Minibinder design against an ASCH domain-containing protein

The target was an ASCH domain-containing protein from Chloroflexota.

Target sequence: MELKAEVETFWQDYVDSLPPGQRKTDSYTAWYFGNNPRLANELGGLVTQGTKTATCSLLYEYEEEGESLPEAGQLSIITDYDGHPLCIIETVEVQLLPYNQVPAQFAWEEGEGDRSLEYWRQAHWNYFSPICTALGREASEDMPLVCERFRLVYRRPNK

Starting binder: MKKKTYYYYKLDPDNTLTIEILRLRSFRPPRYRVKRLKDLTDEEIRSIIEAVERGEAPDLDVR

Computed backbone of the complex, before any changes:
């Protein structure tokens, strides 16, 4: 519960930062990007910098976990790998796209590497392929991705 | 490789029901979710709390 308390305190700081009379959102999810410390911290940093405004996941993972897809309006507290909150994002758009139909604009919004579609394709093929194998699936050019666009709504004050 | 989901609740004096959901996932990092449910009837509150106390997944889409 200690990390949950830090996340909840961060949430309350966000709520307290809102202008008077602004609608408070009541629910949040806390998570980190990627699957290792370097990726989680790097991608979280890109979000706090305003560089990263999109992310995607393999639909097969949602199916395997029995997890509902993200929806516009949902708030997420993005943490570093160790669970310390970095920022809050709001999901603004969710699309299901085949991997081979992700457009260059989305790759730019993901903010990774040189932000090119070519970099995005290579990085995400390398990221998703082991996951597909672990799920008993094959990576394919048309593997379905859950593509999310989001906006930054709060970040840790720098003092 | 079967995931596990854990539920916790807190009922506030204003009848806001807070549900904490921890998901342990086989191929992705754990995810922590907080849902705050407001304007529930007494029966809805009871149903959700009883499911959580039985170790079952509550119906959080009652609204």

All structures and binding effects described here were inferred by computation, not observed.

Step 1 was p.Arg25Asp/p.Pro29Ile/p.Tyr32Leu. In the binder, loop residue Arg25 paired with target Glu67, Pro29 lay against target Tyr32, and strand residue Tyr32 touched target Lys4, Val7, Tyr28 and Ala30. The swaps were expected to leave affinity about intact, and the starting design remained the reference. Asp25 and Ile29 made no lasting contact, but Leu32 kept a backbone hydrogen bond to target Ala30, suggesting that the aromatic ring was dispensable.

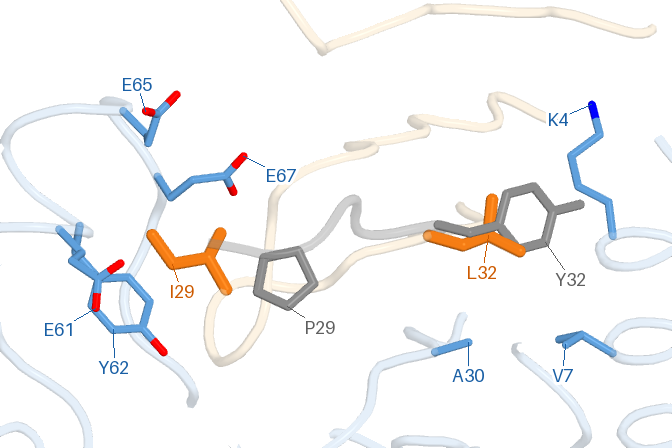
Binder p.Tyr32Leu and p.Pro29Ile near target Lys4, Val7 and Ala30, with old side chains gray, new ones orange and target residues blue. Throughout, dashed lines are the polar contacts of just the one model drawn; only those that persist from model to model count as bonds in the text.

Step 2, p.Lys3Glu/p.Ser26Ala/p.Arg28Glu, changed binder loops. Lys3 had no stable partner, Ser26 grazed target Glu65, and Arg28 formed a salt bridge with target Glu61. The variant was predicted to engage the target about as strongly as the reference, which stayed. Both new glutamates sat near like charges, a cost perhaps offset by a new bridge from binder Arg25 to target Glu65.

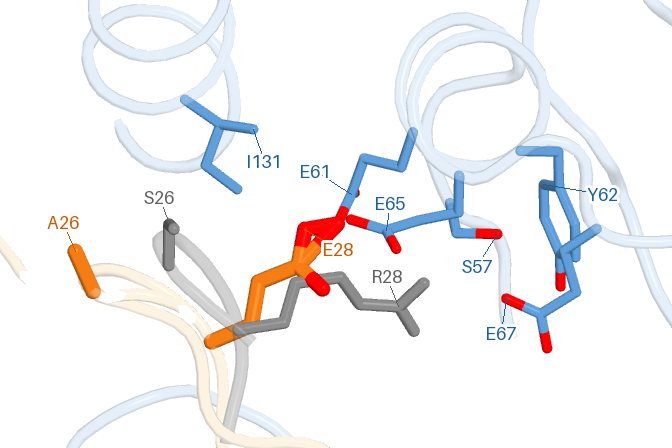
Binder p.Arg28Glu and p.Ser26Ala near target Glu61, Glu65 and Glu67.

Step 3, p.Ser26Arg/p.Arg31Thr, replaced the same serine and a strand arginine that touched target Thr29 and paired with Glu67. Per the model, it probably enhanced recognition greatly, and it became the reference. Arg26 bridged to target Glu64 and hydrogen-bonded with Glu65 and Ala134. Thr31 nestled against target Thr29 and Trp31, while binder Arg28 took over Glu67. Arginine suits the acidic patch and threonine favors strands, so either swap could have helped.

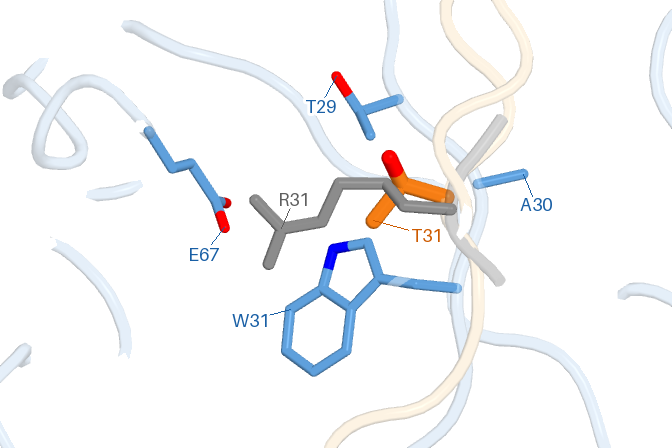
Binder p.Arg31Thr beside target Thr29, Trp31 and Glu67.

Step 4 was p.Arg28Ile/p.Val34Pro/p.Lys38Thr. Binder Arg28 contacted target Glu61, Tyr62 and Glu67, Val34 paired its backbone with target Tyr28, and Lys38 bridged to target Asp26. The computed verdict was a severely impaired binder, which was dropped. No reliable complex emerged. Proline lacks the amide hydrogen used in strand pairing, though the lost charges may also have mattered.

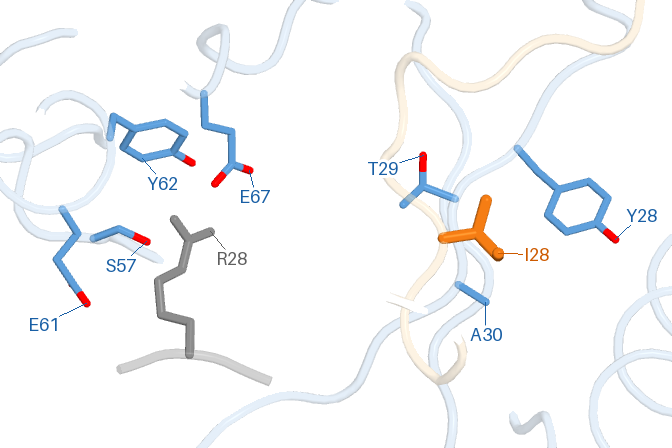
Binder p.Arg28Ile, overlaid on the earlier pose, near target Glu61, Tyr62 and Glu67.

Step 5, p.Arg23Leu/p.Arg28Lys/p.Val34Leu, revisited binder Arg28 and Val34 and replaced Arg23, which rested on target Glu67. Grafting it onto the reference loosened the predicted grip, and it was not kept. Leu34 preserved the strand pairing, but Leu23 only brushed Glu67 and Lys28 touched just Glu61. Binder Arg26 also lost hydrogen bonds, so the loop was probably less well anchored.

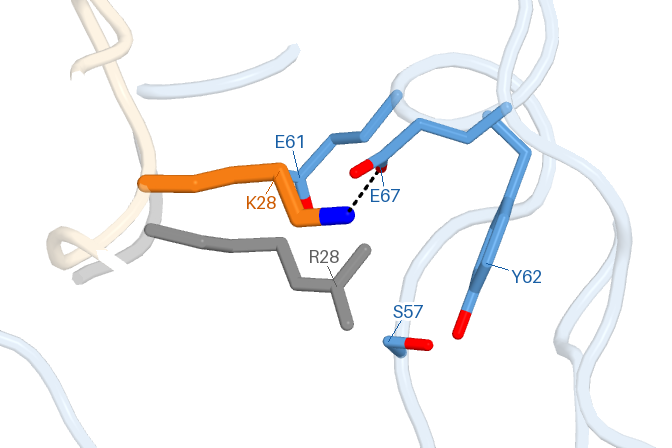
Binder p.Arg28Lys near target Glu61, Tyr62 and Glu67.

Step 6 was p.Phe27Gly/p.Tyr32Met/p.Val34Arg. Binder Phe27 reached from its loop to Ile131, Ala134 and Leu135 on a target helix, while binder Tyr32 and Val34 lined the target's strand. The swaps likely made a far looser binder and were discarded. The complex could not be modelled with confidence. Stripping away the hydrophobic ring while altering the paired strand may have weakened both footholds.

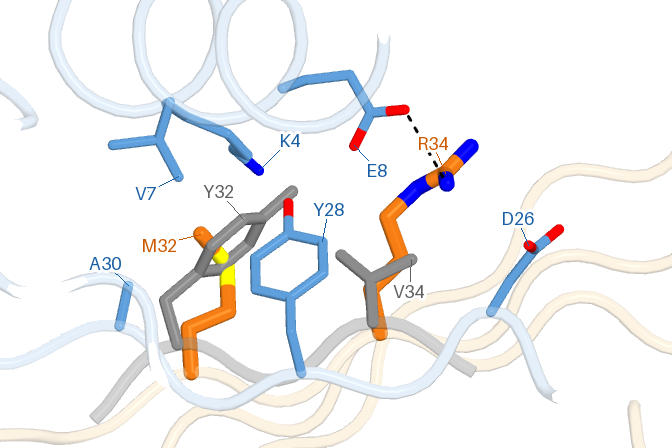
Binder p.Val34Arg and p.Tyr32Met with target Val7, Tyr28 and Ala30.

Step 7 was p.Lys10Arg/p.Arg36Leu/p.Lys38Arg. Binder Lys10 had no regular partner, strand residue Arg36 bridged to target Glu8, and both Arg36 and Lys38 contacted target Asp26. The swaps were expected to lower affinity sharply and were set aside. With no trustworthy pose, the cause was unclear, although leucine could not have kept the bridge to Glu8.

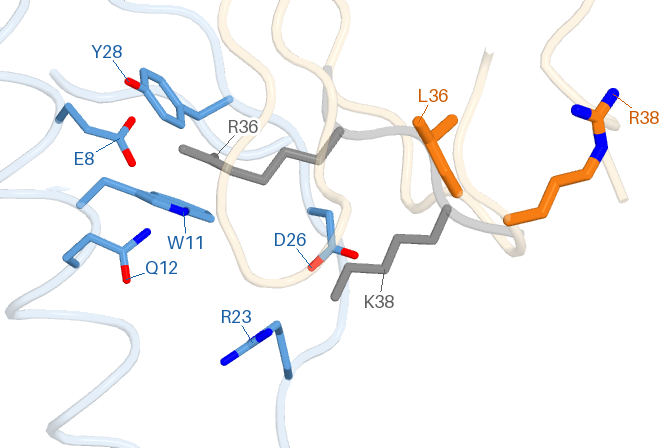
Binder p.Arg36Leu and p.Lys38Arg, overlaid on the earlier pose, near target Glu8 and Asp26.

Step 8, p.Leu24Arg/p.Pro30Ile, changed binder loop residues that only skimmed the target, Leu24 at Glu65 and Pro30 at Ala30, Trp31 and Tyr32. The variant was predicted to engage far less strongly than the reference, which stood. It yielded no convincing pose. Such light contacts did not explain the loss, but these residues may have shaped the loop.

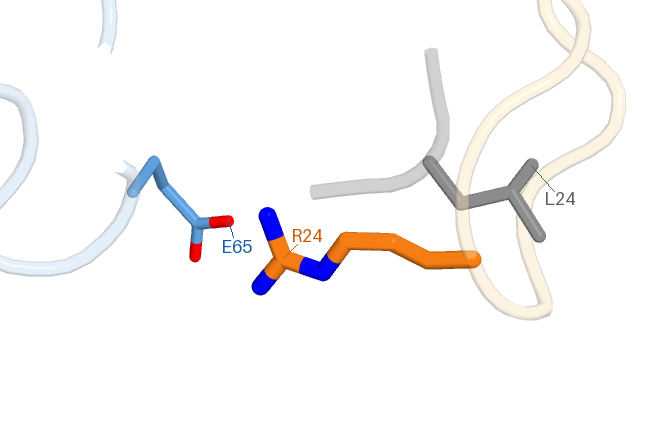
Binder p.Leu24Arg, overlaid on the earlier pose, near target Glu65.

Step 9 was p.Arg25His/p.Tyr32Leu/p.Arg36Ile. Binder Arg25 bridged to target Glu67, binder Tyr32 lay over target Lys4, Val7, Tyr28 and Ala30, and Arg36 held target Glu8 and Asp26. Per the model, the swaps probably enhanced recognition, and the variant became the reference. His25 hydrogen-bonded to target Glu65, Leu32 and Ile36 kept their backbone pairing, and binder Lys10 picked up Glu8. Isoleucine's preference for strands may have helped, though no swap was tested alone.

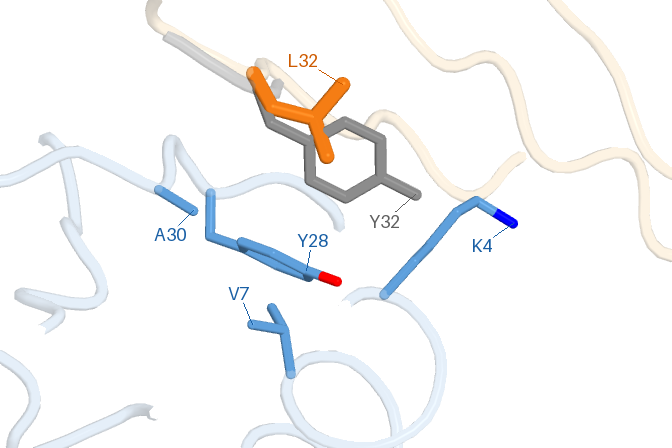
Binder p.Tyr32Leu near target Lys4, Val7, Tyr28 and Ala30.

Step 10, p.Met1Gly/p.Phe27Val, replaced the binder's unengaged first residue and the ring touching target Glu61, Ile131, Ala134 and Leu135. The computed verdict was an impaired binder, so the reference stayed. Val27 no longer reached Ala134, and binder Thr31 left target Trp31. These shifts may have contributed, but did not establish which swap was responsible.

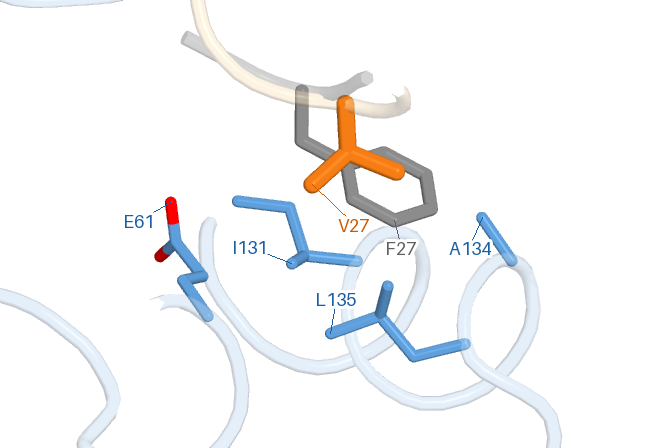
Binder p.Phe27Val against target Ile131, Ala134 and Leu135.

Step 11 was p.Lys4Arg/p.Lys10Arg/p.Glu20Tyr. Binder loop residue Lys4 had no lasting contact, while on the strands Lys10 paired with target Glu8 and Glu20 with target Lys4. Grafting in these swaps improved the predicted grip, giving a new reference. Arg4 bridged to target Glu65, Arg10 kept Glu8, and Tyr20 lay on target Leu3 and hydrogen-bonded to Glu8. Binder Tyr8 and Leu32 also met the target's N-terminus, so broader coverage plausibly explained the gain.

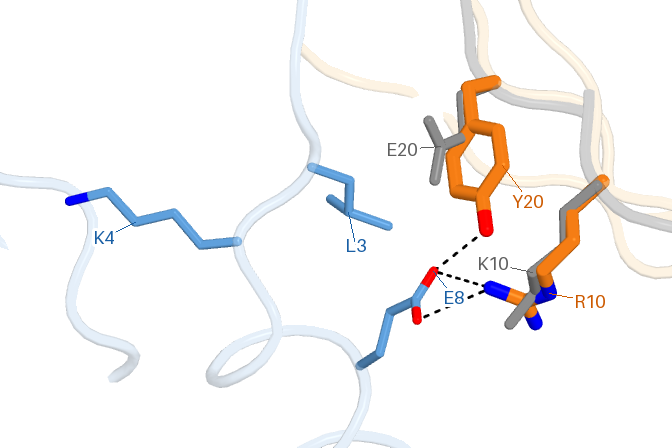
Binder p.Glu20Tyr and p.Lys10Arg near target Leu3, Lys4 and Glu8.

Step 12 was p.Phe27Val/p.Lys35Val. Binder Phe27 sat on the target's hydrophobic helix patch, and strand residue Lys35 grazed target Asp26 and Ser27. The pair likely made the binder neither tighter nor looser and was not adopted. Val27 still touched Ile131 and Leu135, and Val35 settled against Ser27. Unlike in step 10, the smaller side chain was tolerated, so its effect seemed to depend on context.

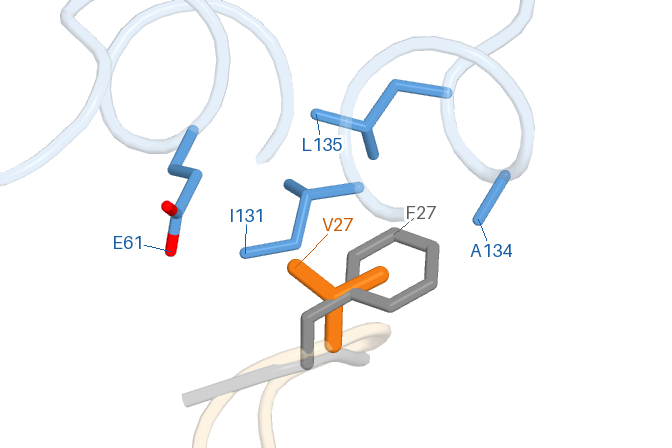
Binder p.Phe27Val with target Glu61, Ile131, Ala134 and Leu135.

Step 13 was p.His25Pro/p.Pro29Val/p.Lys35Glu. Binder His25 hydrogen-bonded to target Glu67, Pro29 leaned on target Tyr32, and Lys35 was marginal. The swaps were expected to lower affinity and were dropped. Val29 kept its contact and Glu35 bonded to target Ser27, but Pro25 merely rested on target Glu65, and binder Arg26 lost target Ala134. Moving the proline may have distorted the loop.

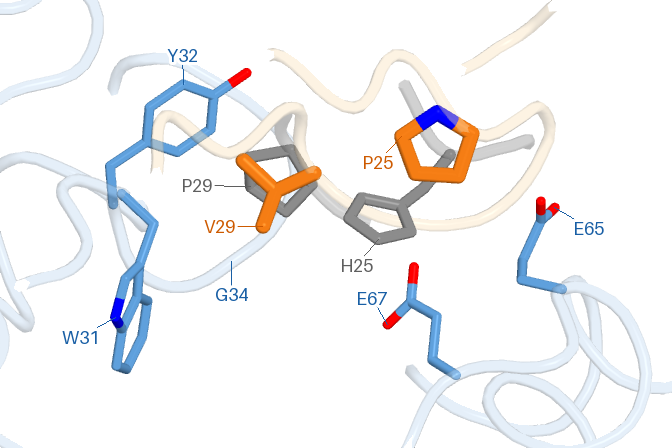
Binder p.Pro29Val and p.His25Pro near target Tyr32, Glu65 and Glu67.

Step 14 was p.Tyr8Glu/p.Asp12Ala/p.Lys35Val. On the binder's first strand, Tyr8 packed and hydrogen-bonded with target Met1, while Asp12 was unengaged; Lys35 again had little contact. The variant was predicted to engage about as strongly as the reference, which stayed. Glu8 of the binder bridged to target Lys4 and Val35 met target Ser27, apparently an even trade.

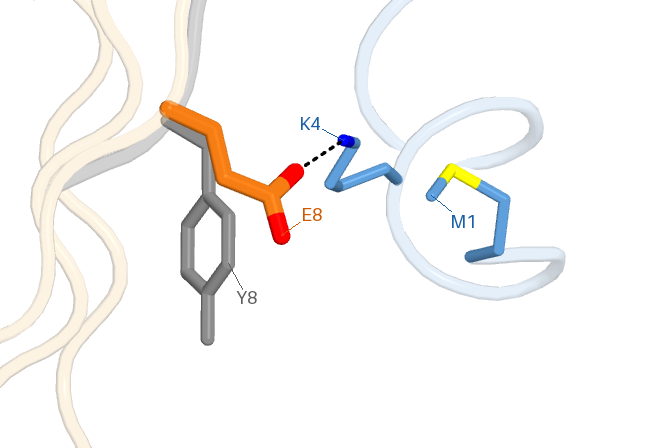
Binder p.Tyr8Glu near target Met1 and Lys4.

Step 15, p.Tyr8Glu/p.Leu22Tyr, replaced the binder strand residues lying against target Met1. Per the model, it probably left recognition intact, and it was not carried forward. The new glutamate again paired with target Lys4, which Tyr22 only brushed. That bridge may have compensated for lost packing on target Met1 and Leu3.

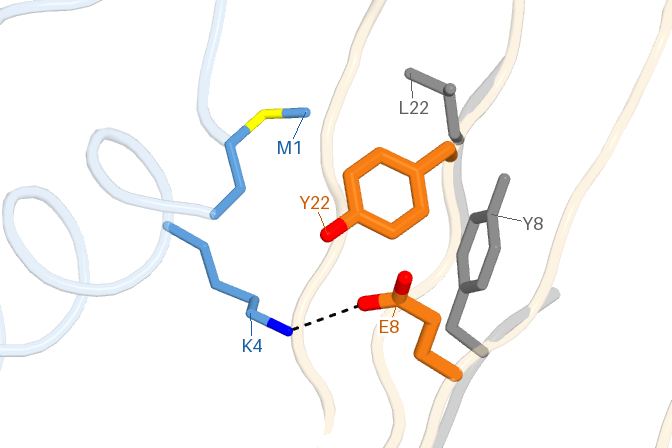
Binder p.Tyr8Glu and p.Leu22Tyr near target Met1 and Lys4.

Step 16, p.Arg4Leu/p.Lys35Glu, changed the binder arginine bridging to target Glu65 and the lysine skimming target Asp26 and Ser27. The computed verdict was a roughly equivalent binder, and the reference remained. Leu4 made no lasting contact and Glu35 stayed peripheral. Binder Arg28 picked up Glu65, possibly covering the loss.

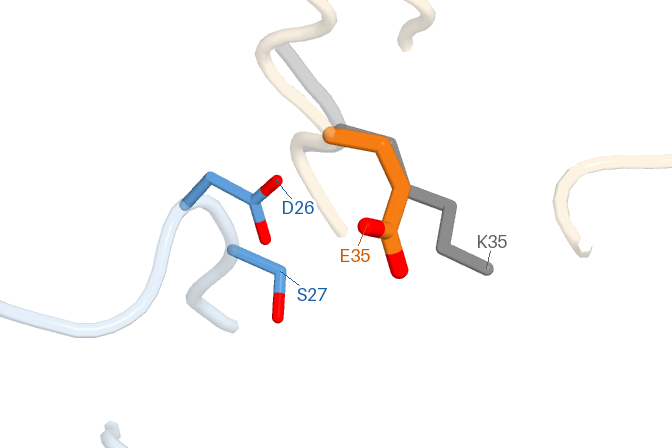
Binder p.Lys35Glu near target Asp26 and Ser27.

Step 17 was p.Tyr20Glu/p.Arg26Leu/p.Pro29Ala. Binder Tyr20 touched target Leu3 and Glu8, Arg26 bonded to target Glu65 and Ala134, and Pro29 met target Tyr32. Grafting in the swaps left the predicted grip about unchanged, and they were not kept. Glu20 regained target Lys4 despite nearby Glu8, Ala29 stayed in contact, and Leu26 retained the backbone bond to Glu65. That bond may have mattered more than the arginine's charge.

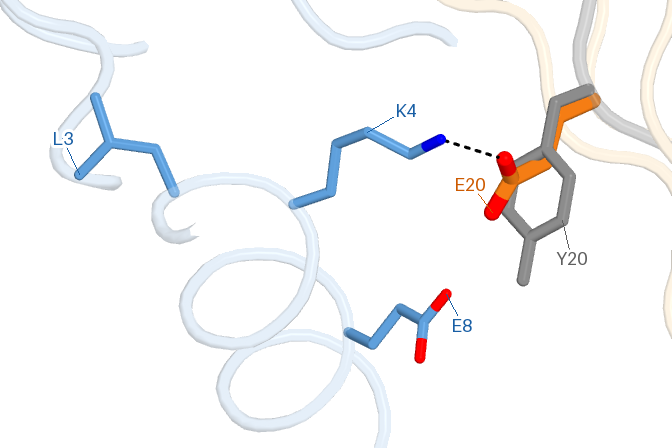
Binder p.Tyr20Glu near target Leu3, Lys4 and Glu8.

Step 18 was p.Tyr8Phe/p.Phe27Met/p.Ile36Val. Binder Tyr8 held target Met1, Phe27 covered target Ile131, Ala134 and Leu135, and Ile36 paired with target Asp26. The swaps likely made a far looser binder and were rejected. Phe8 lost the hydrogen bond, Met27 missed Leu135, and binder Thr31 left target Thr29, although Val36 kept its pairing. These modest changes did not fully explain so large a drop.

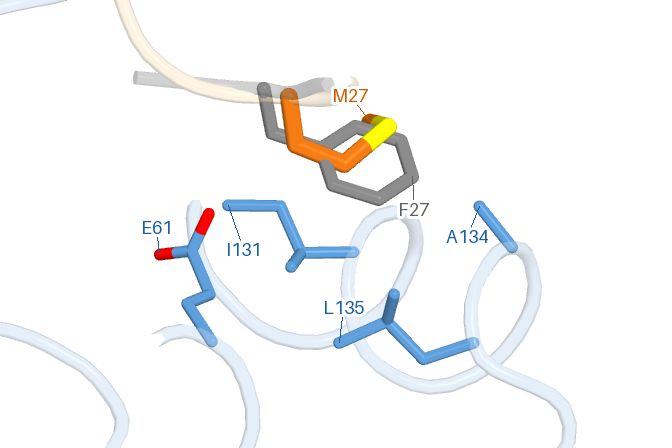
Binder p.Phe27Met against target Ile131, Ala134 and Leu135.

The best design was the reference from step 11, which accumulated the swaps of steps 3, 9 and 11. It had a confidently modelled interface and was predicted to bind far better than the starting binder.

Final binder: MKKRTYYYYRLDPDNTLTIYILRLHRFRPPTLRVKILKDLTDEEIRSIIEAVERGEAPDLDVR

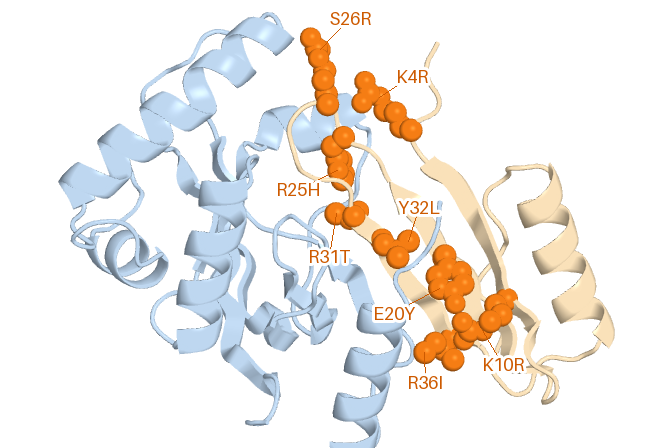
The final complex, with the target pale blue, the binder pale orange and side chains that differ from the start as orange spheres.

The predictions favored a binder strand whose backbone at positions 32, 34 and 36 paired with target Ala30, Tyr28 and Asp26, carrying Thr31, Leu32, Val34 and Ile36. They also favored a loop with His25, Arg26 and Arg28 facing the acidic patch from target Glu61 to Glu67, though those charges were not always essential. Binder position 27 was best served by a hydrophobic side chain, most dependably phenylalanine, against target Ile131, Ala134 and Leu135. Binder Arg10 and Tyr20 suited target Glu8 and Leu3, while positions 4, 8 and 35 were more forgiving. The changes to avoid, all seen only in combinations, were proline at binder position 25 or 34, glycine or methionine at 27, isoleucine or lysine at 28, any departure from Val34, and replacing Leu24 and Pro30 together.